# Tuning a minibinder against a cupin protein

The surface this binder covers is a patch of strands and loops on a quercetin dioxygenase-like cupin family protein from Alphaproteobacteria. It mixes oily side chains with acidic ones and stretches of exposed backbone. The binder, a helical protein of 76 residues, meets it mainly with its second helix.

The target sequence, which may be one domain of the protein: MTERRRVDPIAAAAGLAEMEFRELASFNEGGVGVFWSEAGGPSPWEMHPACEEMLQVLEGEIEVEILPEDGGPGEKTVVSEGEFIVIPRRCWHRQRLLKRTKELYLTPGSSEHSMEEDPRG

The starting binder: QEEEEEEEVRQLIEKIREALEEVLAAEGRRSRALVRGFYYRFFPLLVELLSTDDSDRKEEIKKQFEALKKEWNEAQ

Modelled complex:
Amino acid sequence: MTERRRVDPIAAAAGLAEMEFRELASFNEGGVGVFWSEAGGPSPWEMHPACEEMLQVLEGEIEVEILPEDGGPGEKTVVSEGEFIVIPRRCWHRQRLLKRTKELYLTPGSSEHSMEEDPRG
Amino acid sequence: QEEEEEEEVRQLIEKIREALEEVLAAEGRRSRALVRGFYYRFFPLLVELLSTDDSDRKEEIKKQFEALKKEWNEAQ
């Protein structure tokens, strides 16, 4: 199956249910996808050991919390409509949607997840 | 009665944790998007169930979990 090379992510998000994720393309060992949701969160913790992740706010606004590998305090960053953030490999992170948001993401091929309050242990 | 309700909530917590583990275990067999989507939808139910003292809210969470679990089973 031949993958598409040009994709309109806003059009691809049309018709998705809330919190329905749709992968649009493979990229390296991972993929590019979209989802939307009303305000809410925080999401569960995620960490990608091998590669960075990018989150882009197509519409809306999110807050991303990134925990440094060394055990230091987390950093919260607001990402506004049209902006993106690059999340370093090996850093636990989670997000909150501050309002109704459509998000494009470029995620690595491998992920770890945690439901704990402090995922670093 | 109170002990019975506490046991029912404890069992619901365990069922939600099991569903989260089941979704994550599907990585590699199911699409990344599908797995992440269900994980993000199950997780808030657990968070609220652990933090609420409202019996009506707990019953609503149970209904939402059962509906979501049905969706997950049908998506596989």

All structures and binding effects here are predictions, and none is an experimental finding. Each step mutates the binder and compares the result with the working design, the best so far. Mutations carry forward only when their step improves on it.

## 1. Y40W

Binder Y40, in helix 2, rests against target M19, F21, S43, P44 and E46, and hydrogen-bonds to E46. If we introduce Y40W, should we expect the binder to improve?

Yes, an improvement is expected, and Y40W enters the working design. Tryptophan gives up E46 but keeps the other partners and reaches target F35 and Q95. Its larger ring probably fills this partly oily site well enough to outweigh the lost hydrogen bond.

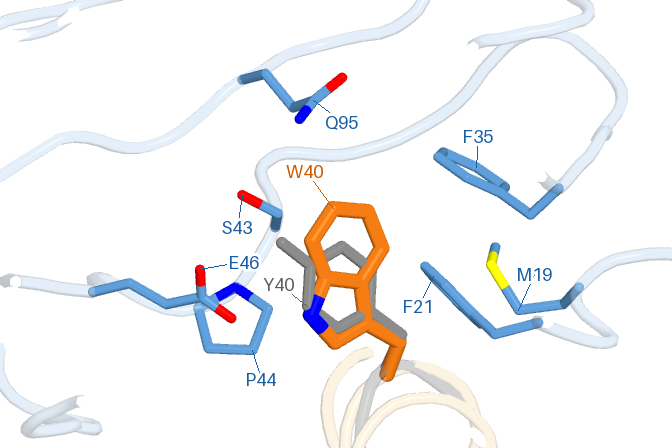
Y40W, with the old side chain gray, the new one orange and target residues blue, including F21, F35, E46 and Q95. Here and below, any dashes link polar atoms that lie close in one sampled model; some don't hold up in repeat predictions, and the text doesn't count them.

## 2. F65Y

Binder F65 lies in helix 3 and has no lasting contact with the target. Would F65Y count as an affinity-maturing change?

No, predicted affinity stays about flat, so the mutation is set aside. Tyrosine also stays clear of the target, which presumably leaves its added hydroxyl nothing to contribute.

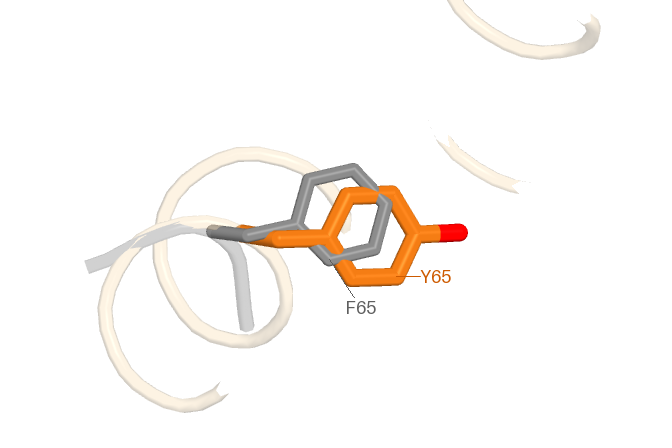
F65Y, with no target residue near enough to be drawn.

## 3. R17I, A33V, R36H and F43Y

Binder R17, in helix 1, has no regular partner. In helix 2, A33 touches target F21 and R22, R36 lies against F21 and forms salt bridges with E46 and E53, and F43 contacts S43, P44 and M115. Are R17I, A33V, R36H and F43Y likely to make the binder stickier?

No, it is predicted to be far less sticky, and no reliable bound arrangement emerges. R36H is a reasonable suspect, since histidine is shorter than arginine and mostly uncharged, but four simultaneous mutations prevent a firm assignment.

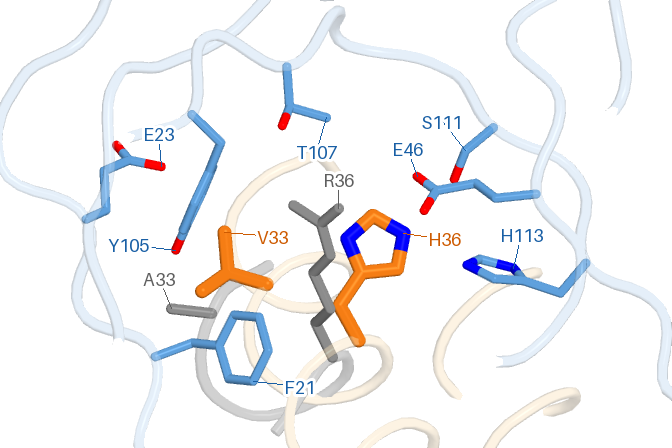
R36H and A33V near target F21, E23, E46 and T107.

## 4. R32E and Y39L

In helix 2, binder R32 forms a salt bridge with target E23 and touches G30, while Y39 lies against target P44 and H113. Were the binder to carry R32E and Y39L, how would it fare against the working design?

It would likely fare far worse. Binder E32 hydrogen-bonds to target S111 instead, and L39 keeps only H113. Binder R36 also loses its bridge to E53, and A33 its contact with R22. Placing an acid near target E23 and removing an aromatic ring could both be costly.

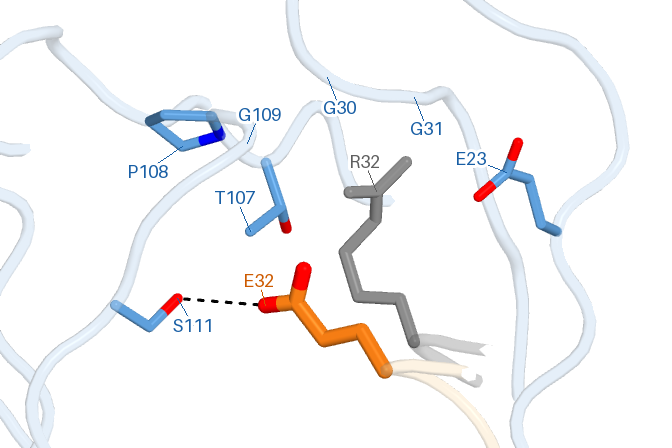
R32E near target E23, G30 and S111.

## 5. E21K, L24W, R32A and A33L

In helix 1, binder E21 grazes target M115 and L24 touches H113. Binder R32 pairs with target E23, and A33 sits against F21 and R22. Are E21K, L24W, R32A and A33L bad news for binding?

Yes, the prediction is very bad news. Binder W24 adds target S111 and L33 adds E23, but K21 and A32 hold no partner, and the binder shifts on the target. The extra bulk may push it out of place just as a salt bridge disappears.

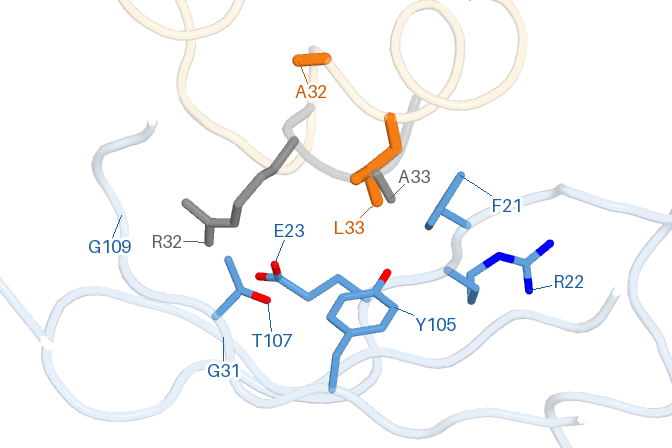
A33L and R32A near target F21, R22 and E23.

## 6. R32L and F43Y

Binder R32 reaches target E23 and G30, and F43 covers target S43, P44 and M115. If we introduce R32L and F43Y, should we expect an improvement?

No, expect a decline. Binder Y43 keeps the same partners, while L32 trades its own for target T107. New contacts from binder R36 to T107 and from W40 to E46 do not compensate. The missing salt bridge is the more visible loss, though the tyrosine hydroxyl may carry a cost too.

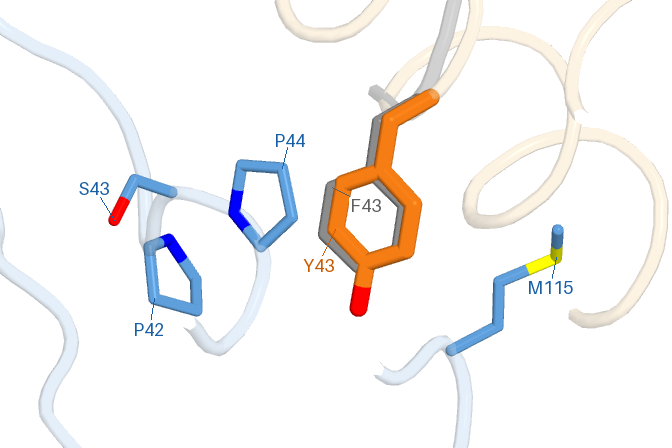
F43Y against target P42, S43, P44 and M115.

## 7. E27K and G37Q

Binder E27, in the loop before helix 2, hydrogen-bonds to target H113. G37, within that helix, only brushes target M19 and F21. Would E27K and G37Q mature affinity?

No, predicted affinity erodes sharply. Binder K27 finds no steady partner, while Q37 touches target F21 and hydrogen-bonds to its backbone. Despite small gains elsewhere, binder L20, L24 and Y39 lose contact with target M115, H113 and P44, respectively. Making room for glutamine may unsettle the rest of the interface.

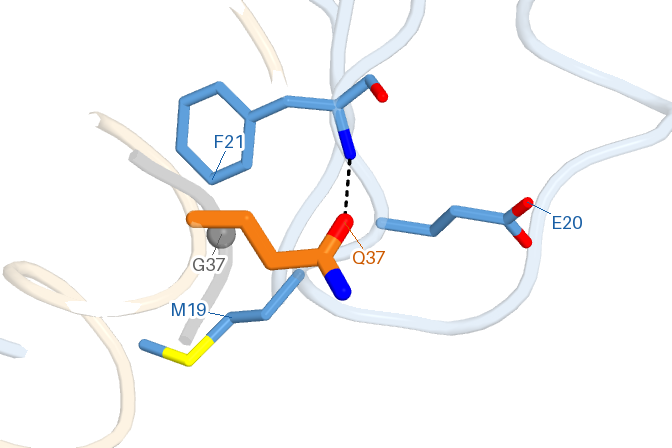
G37Q beside target M19, E20 and F21.

## 8. G37F

Binder G37 has no side chain and makes only glancing contact with target M19 and F21. Is G37F likely to make the binder stickier?

No, it is likely to be much less sticky, and the prediction cannot place it with confidence. Phenylalanine might seem a good match for two oily neighbors, but the helix probably passes too close to them to admit a ring.

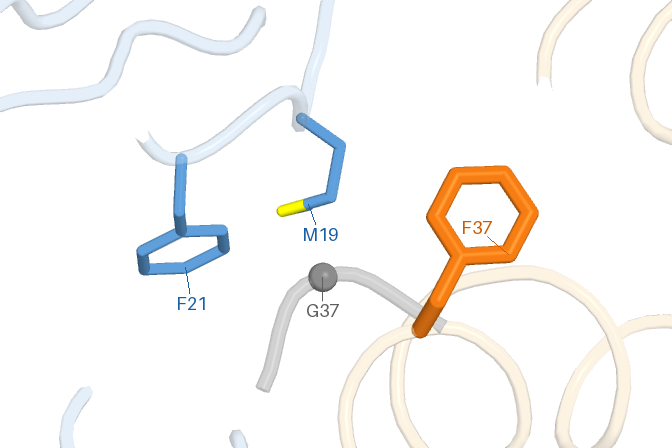
G37F laid onto the working design's pose, beside target M19 and F21.

## 9. R36V

Binder R36 runs along target F21 and pairs with E46 and E53. Were the binder to carry R36V, how would it compare with the working design?

It is predicted to do far worse, with no dependable docking position. This single mutation shows how much the design relies on R36. Valine offers neither the reach nor the charge to engage the two glutamates, and a similar shortfall could explain step 3.

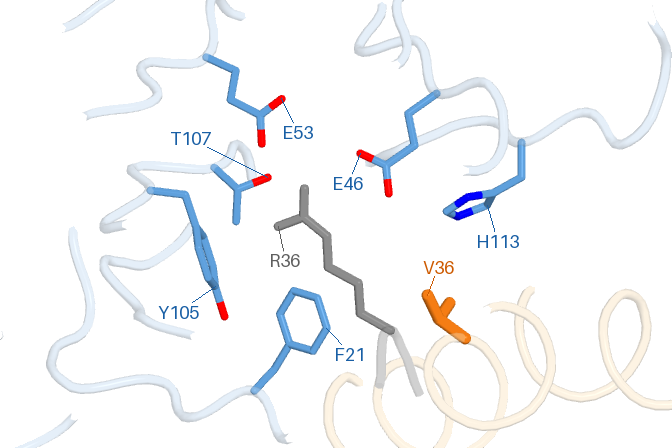
R36V laid onto the working design's pose, near target F21, E46 and E53.

## 10. E27D, R32P, A33F and Y39Q

Binder E27 bonds to target H113, R32 pairs with E23, A33 touches F21 and R22, and Y39 contacts P44 and H113. Would E27D, R32P, A33F and Y39Q spell trouble for binding?

Yes, serious trouble is predicted. Binder D27 moves to target S110 and S111, P32 touches G109, and Q39 hardly reaches the tyrosine's old partners. Binder F33 spreads over a broad area, including target F21, Y105 and T107, so more contact need not mean a better design. The lost salt bridge, the lost ring and a proline in a helix may all contribute.

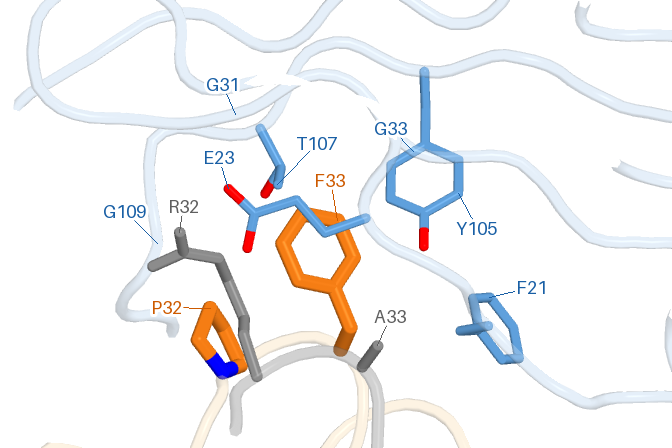
A33F and R32P near target F21, E23, Y105 and G109.

## 11. E14R, R17K, L20G and E27R

In helix 1, binder E14 and R17 have no steady partners, and L20 touches target M115. In the loop, E27 hydrogen-bonds to target H113. If we introduce E14R, R17K, L20G and E27R, should we expect an improvement?

Yes, the prediction improves, and all four join the working design. Binder K17 forms a salt bridge with target E116, and R27 hydrogen-bonds to the backbone of S111. R14 remains unpaired, and G20 only skims M115. Binder R36 gains target Y105, while Y39 gains hydrogen bonds to the backbone of S114 and M115.

Added positive charge may suit this acidic stretch, and removing the leucine may let Y39 settle closer. No single mutation can take the credit.

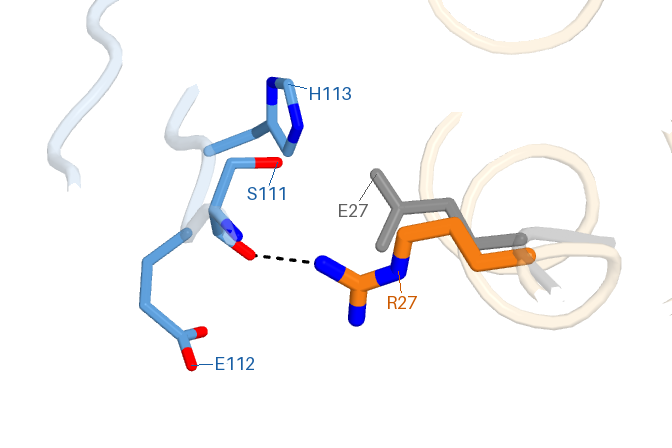
E27R beside target S111, E112 and H113.

## 12. L24A and L46Q

Binder L24 leans on target H113, and L46, in helix 2, leans on M115. Would L24A and L46Q be an affinity-maturing pair?

No, computed affinity falls steeply. Both new residues keep their partners, and binder F43 loses a contact with target P42. That modest change hardly explains the size of the drop. A smaller side chain and a more polar one may provide poorer oily packing, at the interface or within the binder.

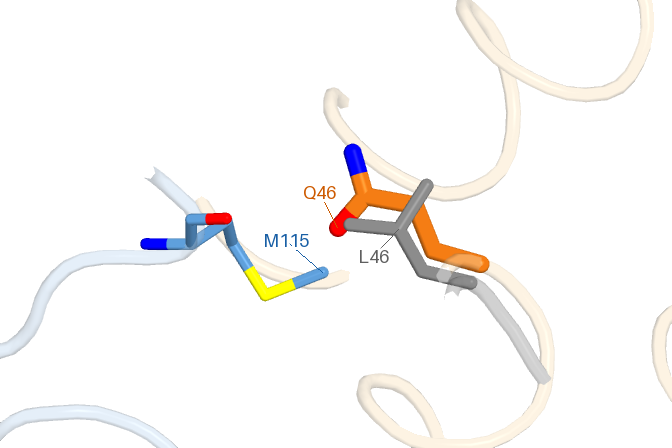
L46Q beside target M115.

## 13. P44A and F65Y

Neither binder P44, in helix 2, nor F65, in helix 3, holds a contact with the target. Are P44A and F65Y likely to make the binder stickier?

Yes, it is likely stickier, and both mutations enter the working design. Binder A44 now touches target M19, and V47 gains target P42, while Y65 still touches nothing on the target. Because F65Y alone made little difference in step 2, on an earlier design, P44A is the likelier cause. Alanine restores a backbone hydrogen-bond donor and may help the helix lie along the target.

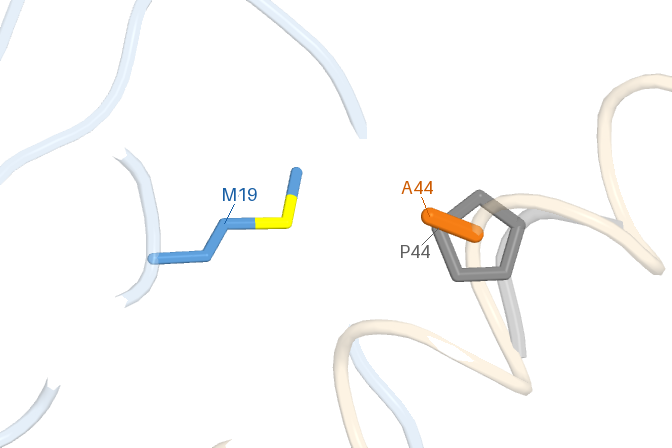
Binder P44A beside target M19.

## 14. Y39H

Binder Y39 now contacts target P44, H113, S114 and M115, with hydrogen bonds to the backbone of the last two. Were the binder to carry Y39H, how would it fare against the working design?

It would likely fare much worse. Histidine keeps target P44, H113 and M115 but makes neither hydrogen bond. Binder K17 and R27 lose their salt bridges to target E116 and E112, and A44 loses M19. The shorter ring probably cannot reach the backbone as tyrosine does, loosening this side of the interface.

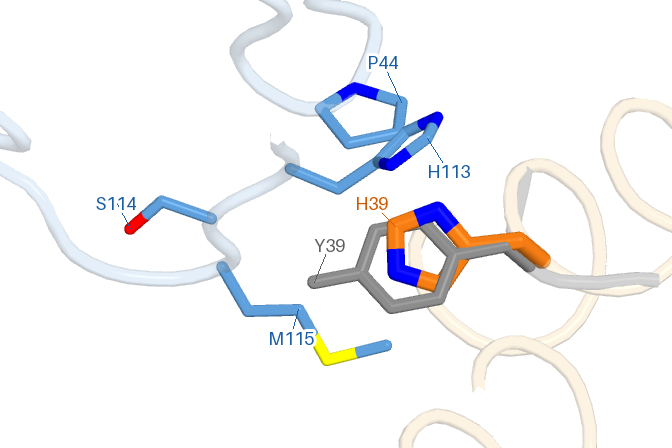
Y39H among target P44, H113, S114 and M115.

## 15. R32H, G37I, L46F and V47N

Binder R32 pairs with target E23 and bonds to the backbone of G30. G37 brushes target M19 and F21, L46 touches M115, and V47 touches P42. Are R32H, G37I, L46F and V47N bad news for binding?

Yes, a large loss is predicted. Binder H32 moves to target G109, I37 presses on M19 and F21, F46 keeps M115, and N47 scarcely reaches P42. Binder A33 loses target F21 and R22, and R41 loses M19. This fits the idea that bulk at position 37 props the helix away, though the other mutations may share the blame.

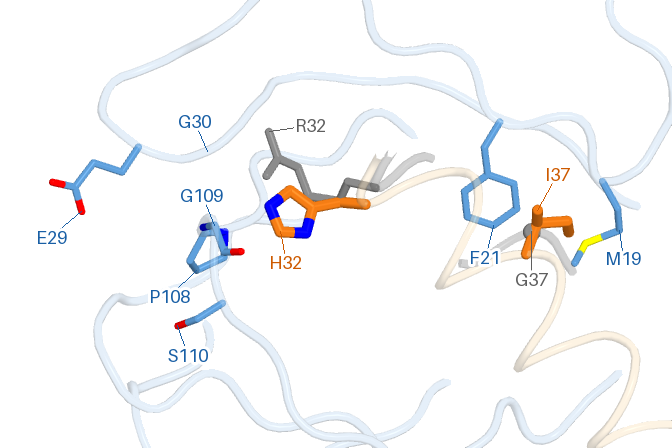
R32H and G37I near target M19, F21, G30 and G109.

## 16. I16W and Y39L

Binder I16, in helix 1, just reaches target M115, while Y39 lies across target P44 and H113 through M115, bonding to the backbone. If we introduce I16W and Y39L, should we expect an improvement?

No, expect a large decline. Binder W16 has no stable target contact, and L39 retains only target P44 and H113. Binder R32 also loses its bond to G30, and L46 loses M115. Leucine lacks both ring and hydroxyl, a plausible cause given step 14, although I16W is not tested alone.

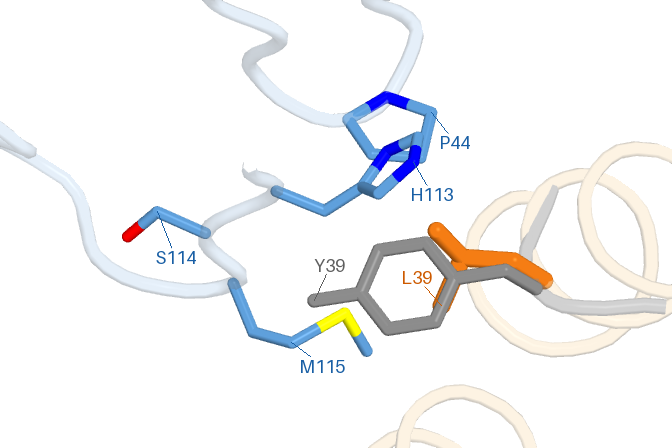
Y39L near target P44, H113, S114 and M115.

## What this target wants from a binder

The best design is the one from step 13, carrying E14R, R17K, L20G, E27R, Y40W, P44A and F65Y. It is predicted to bind far better than the start, with a confidently modelled interface.

Its sequence: QEEEEEEEVRQLIRKIKEAGEEVLAARGRRSRALVRGFYWRFFALLVELLSTDDSDRKEEIKKQYEALKKEWNEAQ

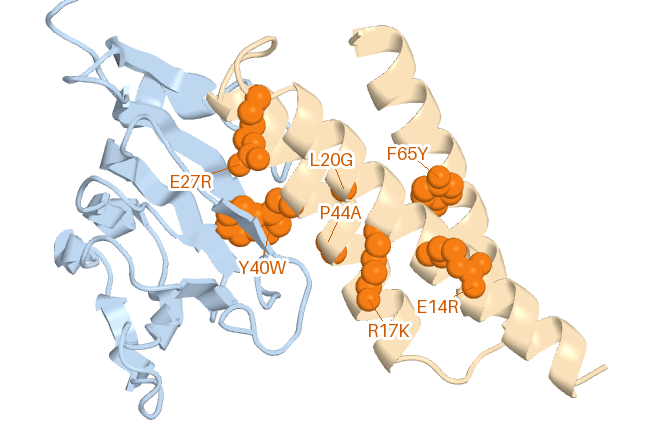
The final complex, with the target pale blue, the binder pale orange and the side chains that differ from the start as orange spheres.

The predictions favor a helix 2 anchored by three binder residues, each supported by a single mutation. R36 supplies a long, positive side chain for target E46 and E53. Y39 supplies a ring and hydrogen bonding for the backbone of target S114 and M115. W40 supplies a large aromatic surface for target F21, F35 and P44.

Around this core, they favor positive binder residues facing target acids: R32 with E23, K17 with E116 and R27 with E112. They also favor oily contacts from binder L24, F43, L46 and V47, and alanine over proline at binder position 44. These preferences are less certain because they come from combined mutations.

Where the helix passes target F21, the predictions favor staying small, with glycine at binder position 37 and probably alanine at 33. They argue against adding bulk there, shortening binder R36 or Y39, or giving up the salt bridge from R32, even when the replacement makes new contacts of its own.